# A minibinder for the Rhodococcus DUF7264 domain-containing protein

The target is a DUF7264 domain-containing protein from Rhodococcus, possibly just one domain of it.

Target sequence: MTAALGRTPEQIKVILSLGADFTQIIKTPENETFPVDTVVAIRFYDDPADTAHIAEWLGDVTSTQVEWRIESALADAIPDRTPFRMYVSYPEVPTLEHCWFTGRVARKQ

Starting minibinder: SRDHAILYLKSKDYTATLQIFKGKDYYALILRVVDKKGNEEYYAPPVGSEEQLERVKKFIESFGFDVNQTPEEILNQ

Computed backbone of the complex, before any changes:
Amino acid sequence: MTAALGRTPEQIKVILSLGADFTQIIKTPENETFPVDTVVAIRFYDDPADTAHIAEWLGDVTSTQVEWRIESALADAIPDRTPFRMYVSYPEVPTLEHCWFTGRVARKQ
Amino acid sequence: SRDHAILYLKSKDYTATLQIFKGKDYYALILRVVDKKGNEEYYAPPVGSEEQLERVKKFIESFGFDVNQTPEEILNQ
């Protein structure tokens, strides 16, 4: 039996390709909606332990999804292996954001 | 009694991670579902009521996952 407590956010990759837009969608299930004024952001850092980001991509949040559509000119500026965190802030009491995912940029080009 | 948990889920056709974050008046869930071809989809069901919790459970089960515990039970492990 392997004991692995999931107390840190799941690690994933932000995959970027030279000259390509970055697109990503996170949806609600059918018949569910995000709370009004929900904010979801992908933040990039020089060091994984930094609190100040060097770049931030805000998601376009509707009642049923958050969408990133980041033009290649902006996406191409993010170096390979750049640390990132994805934070969600729900409007109720936003004194602390939830970090949904962490990881690094993985460039294909 | 923690504020965050990750479950690893597997069914016949899918694998997934389900993360549960405890907020003040909500549980924030994020589900990453992977099919047999490796395609990923992300869902963030809000859970603030008993009705939402029941609908979200059925949604997760629609992928064939067997989730028998409440968010509170999971967070207390």
């Amino acid at each position: 039996m392997t004991a692995a407590l999931g107390r840190t956010p799941e690690q994933i990759k932000v995959i970027l390709s030279l000259g390509a837009d970055f697109t990503q969608i996170i949806k609600t299930p059918e018949n569910e909606t995000f709370p009004v004024d929900t904010v979801v952001a992908i933040r990039f850092y020089d060091d994984p332990a930094d609190t100040a980001h060097i770049a931030e991509w805000l998601g376009d949040v509707t009642s049923t999804q958050v969408e990133w559509r980041i033009e290649s000119a902006l996406a191409d500026a993010i170096p390979d292996r750049t640390p990132f965190r994805m934070y969600v802030s729900y409007p109720e009491v936003p004194t602390l954001e939830h970090c949904w995912f962490t990881g690094r940029v993985a460039r294909k080009q | 009694s923690r504020d965050h948990a990750i479950l690893y889920l597997k069914s016949k056709d899918y694998t997934a991670t389900l993360q549960i974050f405890k907020g003040k008046d909500y549980y924030a869930l994020i589900l990453r579902v992977v099919d047999k071809k490796g395609n990923e989809e992300y869902y963030a069901p809000p859970v603030g009521s008993e009705e939402q919790l029941e609908r979200v459970k059925k949604f997760i089960e629609s992928f064939g996952f067997d989730v028998n515990q409440t968010p509170e039970e999971i967070l207390n492990q």

All structures and effects described here come from computer predictions evaluated at the interface, not from measurements.

## Around target E10 and H98

Design 1 combines R32F, on the binder's third strand, with E41H, on its fourth. Predicted affinity decreases sharply against the reference, the best design so far, which is initially the starting sequence. Binder R32 forms a salt bridge with target E10 and rests against I12, while binder E41 pairs with target K27. The variant cannot be placed reliably on the target. Losing these charge pairs is a plausible cause, but neither substitution can be blamed individually.

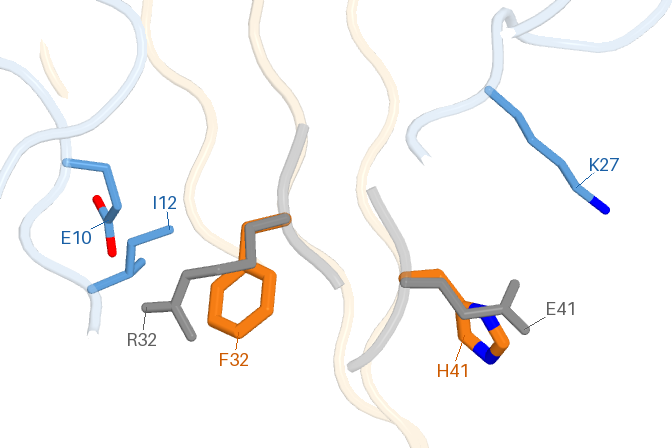
R32F and E41H near target E10, I12 and K27, with old side chains in gray, new ones in orange and target residues in blue. Each close-up shows one of several predicted models, with close polar atoms joined by dashes; the text follows the consensus of the predictions, so the two can differ.

Design 2 makes T17S on the second strand, and predicted affinity is essentially unchanged. Threonine both touches target E10 and hydrogen-bonds to it; serine keeps only the bond. The methyl group therefore seems dispensable, and the reference keeps T17.

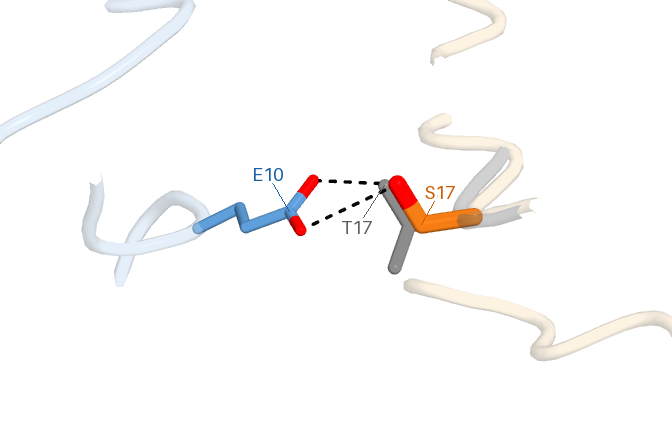
T17S beside target E10.

With K22R, further along that strand, design 3 increases predicted affinity. Lysine only grazes target H98, and arginine brushes both H98 and L96. Elsewhere, binder A28 comes into contact with target H98. The charge is conserved and the direct contacts are faint, so they do not clearly explain the gain. K22R enters the reference.

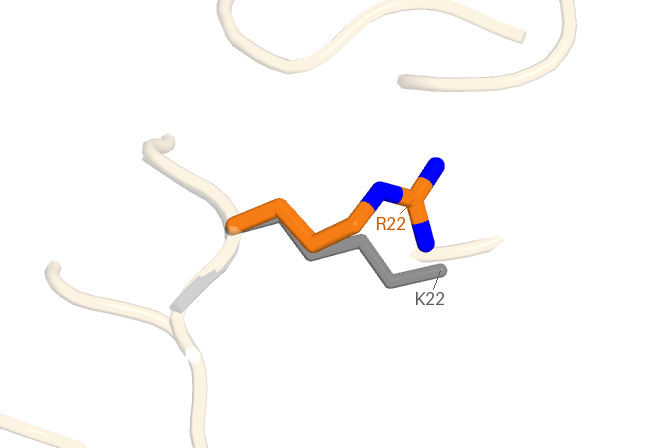
K22R, with no target residue close enough to be drawn.

Design 4 pairs H4K on the first strand with Q19F on the second, and predicted affinity decreases steeply. Binder H4 only skims target residues G6 to P9. Binder Q19, however, lies against target E10 and hydrogen-bonds to the backbone of E10 and W100, which a phenylalanine side chain cannot do. That makes Q19F the likelier culprit, though the changes come together and the variant yields no dependable model of the complex.

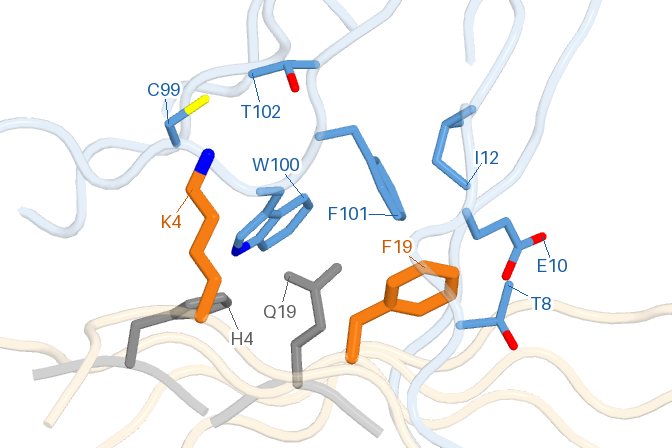
Q19F and H4K, with target residues including T8, E10, W100 and F101.

## The W100 patch and the E92 loop

Design 5 introduces I30L on the third strand. The result is a large decrease in predicted affinity, although both side chains contact target W100 and F101. Further away, binder Y26 loses its hydrogen bonds to target E92 and H98. Binder K24 and D25 now meet target E92, with D25 gaining a backbone hydrogen bond but also bringing like charges together. Leucine branches further from the backbone than isoleucine, so it may fit these rings differently and shift the binder, but the contacts leave the size of the loss unexplained.

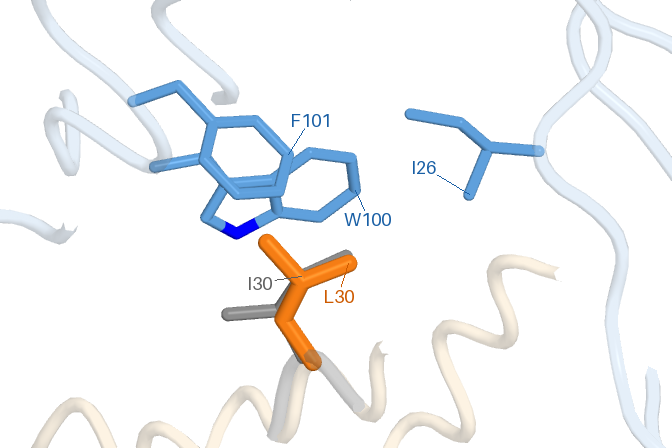
I30L against target I26, W100 and F101.

In design 6, A28S on the same strand increases predicted affinity. Serine retains alanine's contacts with target Y90 and H98 and adds a hydrogen bond to W100. A hydroxyl takes little room, and finding it a partner probably accounts for the gain. The neighbouring binder loop also rearranges: Y26 leaves target E92 for P35 and loses its bond to H98, while D25 approaches E92. Similar shifts accompany I30L, so they are a poor guide to the outcome. The reference now carries K22R and A28S.

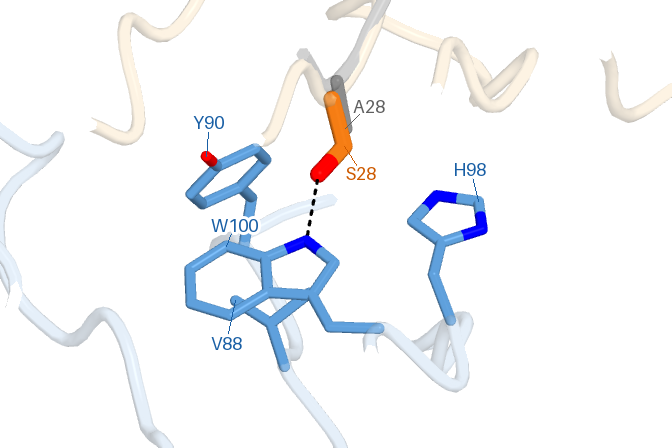
A28S among target V88, Y90, H98 and W100.

Design 7 combines H4N with A44M, on the fourth strand, and predicted affinity decreases greatly. Asparagine replaces histidine's glancing contacts with a hydrogen bond to target T8, and binder I6 gains contacts with target G6 and R7. Methionine preserves alanine's backbone pairing with target K27 and its contacts with F34 and W100, and reaches onward to V40. More contacts need not mean a better fit: the long side chain may crowd this site, although the pair does not isolate its effect.

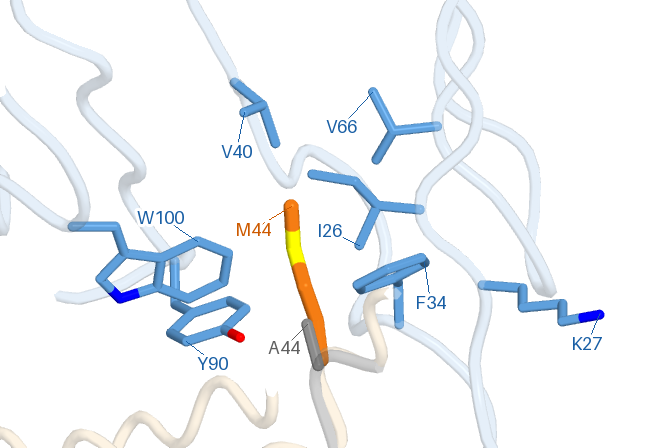
A44M among target residues including K27, F34, V40 and W100.

Design 8 tests F21L on the second strand, which decreases predicted affinity. Phenylalanine spans target H98, C99 and W100, whereas leucine meets L96 and H98. Binder S28 gains a hydrogen bond to target H98 and binder R32 gains contacts with I12 and F101, but these do not compensate. The broad, flat ring appears to cover this stretch of the target better than a smaller, branched side chain.

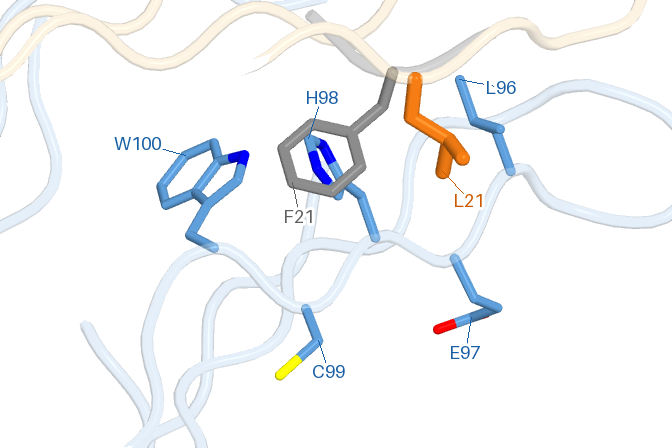
F21L alongside target residues L96 to W100.

Design 9 carries the loop substitution Y26N, and predicted affinity holds about steady. Tyrosine leans on target P35 and Y90, while asparagine scarcely reaches E92. Binder K24 and D25 lose their backbone hydrogen bonds to target E92, but the like-charge approach of D25 disappears too, and binder P46 gains contact with target E32. These changes may cancel, or the loop may simply contribute little. Y26 stays in the reference.

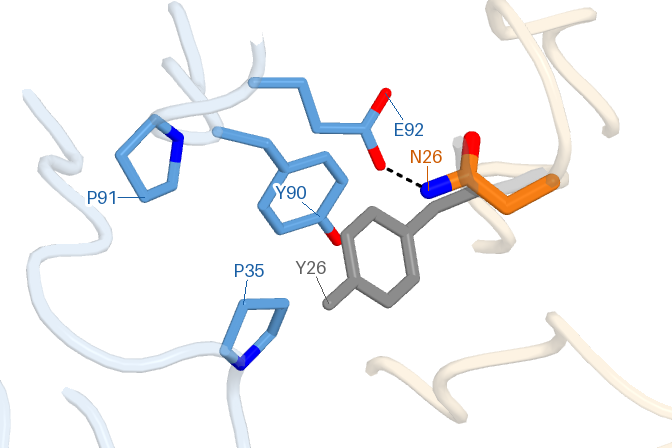
Y26N near target P35, Y90, P91 and E92.

## The target's Q24 to P35 segment

Design 10 places F59Y in the binder's first helix, with no appreciable change in predicted affinity. Both rings sit against target P29. Tyrosine also touches E30, and binder Y43 gains contact with P29. The added hydroxyl finds no hydrogen-bond partner on the target, which may be why it brings no benefit. F59 is retained.

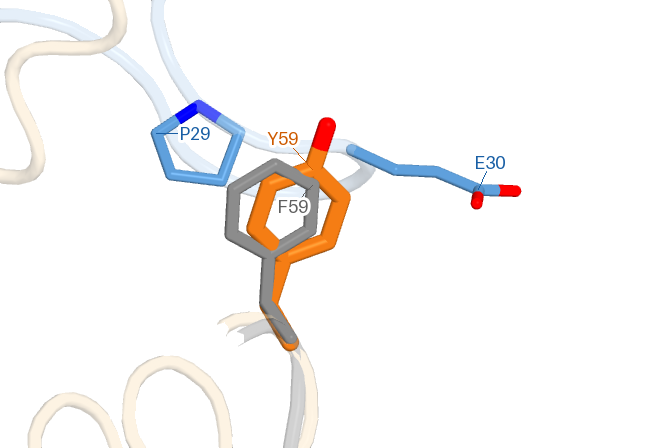
F59Y beside target P29 and E30.

Design 11 makes A44D alone. Predicted affinity decreases drastically, and the binding arrangement becomes too uncertain to interpret. In the reference, the alanine methyl sits against target F34 and W100 while its backbone pairs with K27. Aspartate would push a larger, charged group into this nonpolar site, probably giving up contact with water without finding a compensating partner.

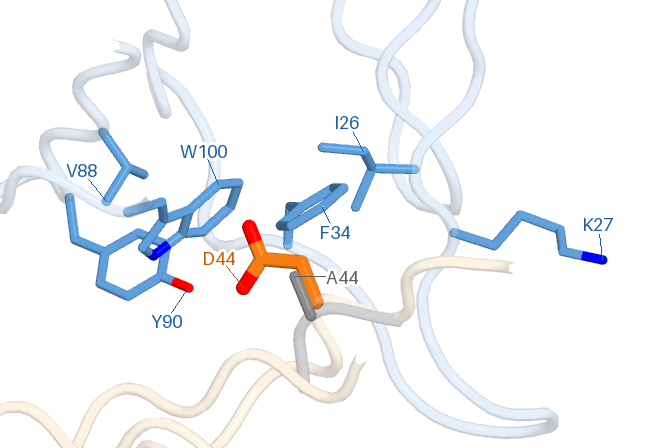
A44D laid onto the reference pose, among target residues including K27, F34 and W100.

Predicted affinity decreases in design 12, which carries Y42H on the fourth strand. Histidine keeps tyrosine's backbone pairing with target K27 and its contacts with I26 and F101, and it adds a hydrogen bond to Q24. Its smaller, more polar ring probably covers the nonpolar surface less well, at a cost the new bond does not repay.

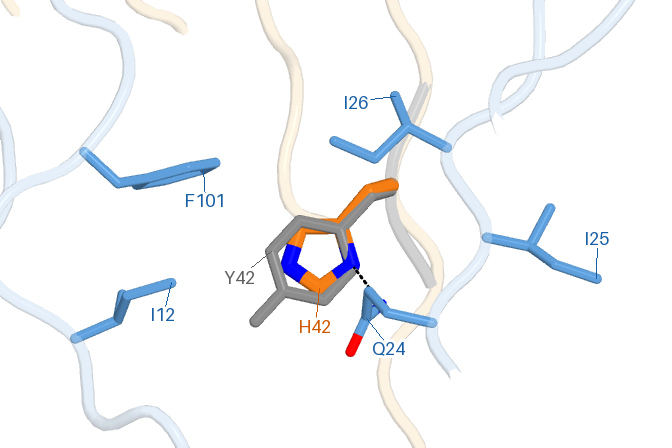
Y42H near target Q24, I26 and F101.

## The target's N-terminal stretch and the central sheet

Design 13 puts L7E on the binder's first strand, and predicted affinity decreases markedly. Leucine rests against target M1, whereas the glutamate variant has no trustworthy placement. A charge suits a methionine neighbour poorly, but this peripheral contact hardly explains so large an effect. Glutamate might also disturb the binder's own sheet.

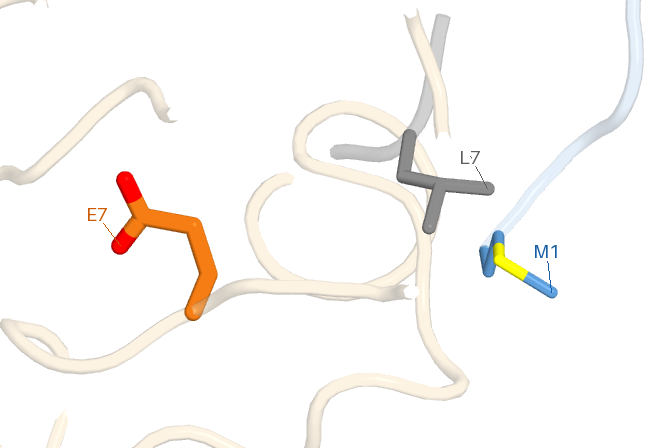
L7E laid onto the reference pose, beside target M1.

In design 14, the loop substitution D3S leaves predicted affinity about where it was. Aspartate makes only a passing contact with target R7, and serine has no consistent partner. The opposite charges apparently contribute little in so loose an encounter. The reference keeps D3.

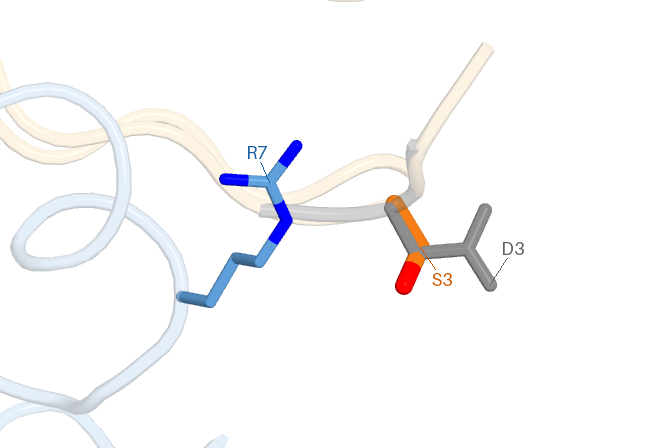
D3S near target R7.

Design 15 makes Q19M on its own and produces a large decrease in predicted affinity. Methionine contacts target P9, E10, W100 and F101, and binder H4 gains a hydrogen bond to the backbone of target R7. However, glutamine's hydrogen bonds to the backbone of target E10 and W100 are gone. Covering backbone polar groups without satisfying them is generally costly, and that explanation also fits the design containing Q19F.

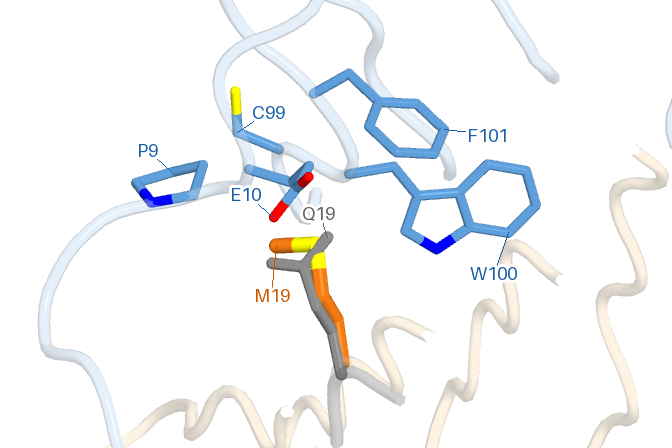
Q19M among target P9, E10, C99, W100 and F101.

With A44V, design 16 decreases predicted affinity severely. Valine keeps the backbone pairing with target K27 and the contacts with F34 and W100, and adds I26. Binder H4 gains contacts with target R7 to P9, while binder K24 and D25 lose their bonds to target E92. Valine is nonpolar and well suited to strands, so size is the likely problem. Limited room would explain the methionine, aspartate and valine results alike.

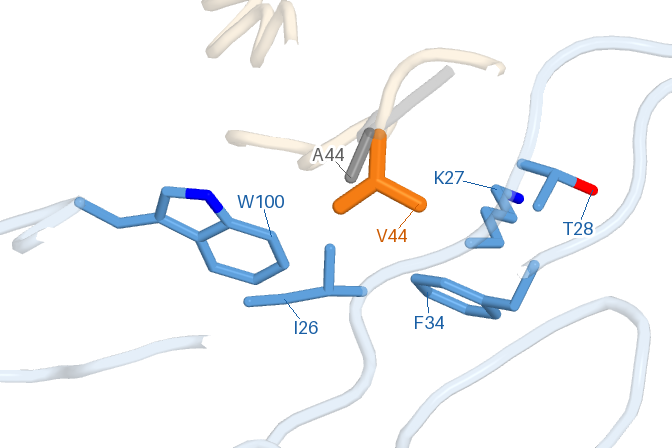
A44V among target I26, K27, T28, F34 and W100.

Design 17 combines P45T on the fourth strand with G48S in the following loop, and predicted affinity increases. Threonine contacts target P29 just as proline does, and neither glycine nor serine engages the target consistently. Elsewhere, binder Q52 gains a hydrogen bond to target E32, binder R32 meets I12, and binder Y26 moves from P35 to E92. Binder D25 loses its bond to target E92, and S28 its contact with Y90. An altered backbone may seat the nearby helix better, but neither substitution can be credited alone. Both enter the reference.

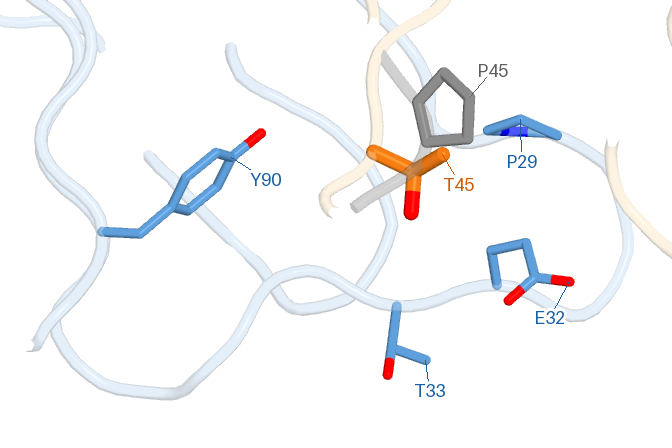
P45T near target P29, E32, T33 and Y90.

## What this target wants from a binder

The best design carries K22R, A28S, P45T and G48S. Its predicted affinity is much higher than that of the starting sequence, and its interface is modelled with confidence.

Final minibinder: SRDHAILYLKSKDYTATLQIFRGKDYYSLILRVVDKKGNEEYYATPVSSEEQLERVKKFIESFGFDVNQTPEEILNQ

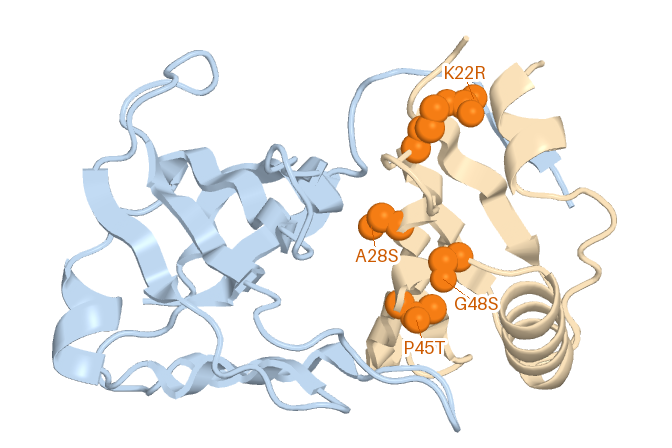
The final complex, with the target in pale blue, the binder in pale orange and side chains that differ from the start as orange spheres.

The predictions favor a binder sheet fitted closely around target W100 and F101, with the backbone of binder residues 42 and 44 paired to target K27. On the binder, they favor aromatic rings at F21 and Y42, isoleucine at 30 and the small alanine at 44. Leucine at 7, facing the target's N-terminus, is also worth preserving.

Polar groups are favored where they have a definite partner: binder Q19 with the target's E10 and W100 backbone, and binder S28 with target W100. The salt bridge from binder R32 to target E10 persists in the final model, though its removal is tested only together with E41H. Binder R22 and the T45 and S48 pair help for less certain reasons, while positions 3, 17, 26 and 59 tolerate the substitutions tried.

The predictions argue against extra bulk at binder position 44, negative charge at 7 or 44, a nonpolar residue at 19, smaller side chains at 21 or 42, and even the conservative change to leucine at 30. They favor a close fit and satisfied hydrogen bonds over simply touching more of the target.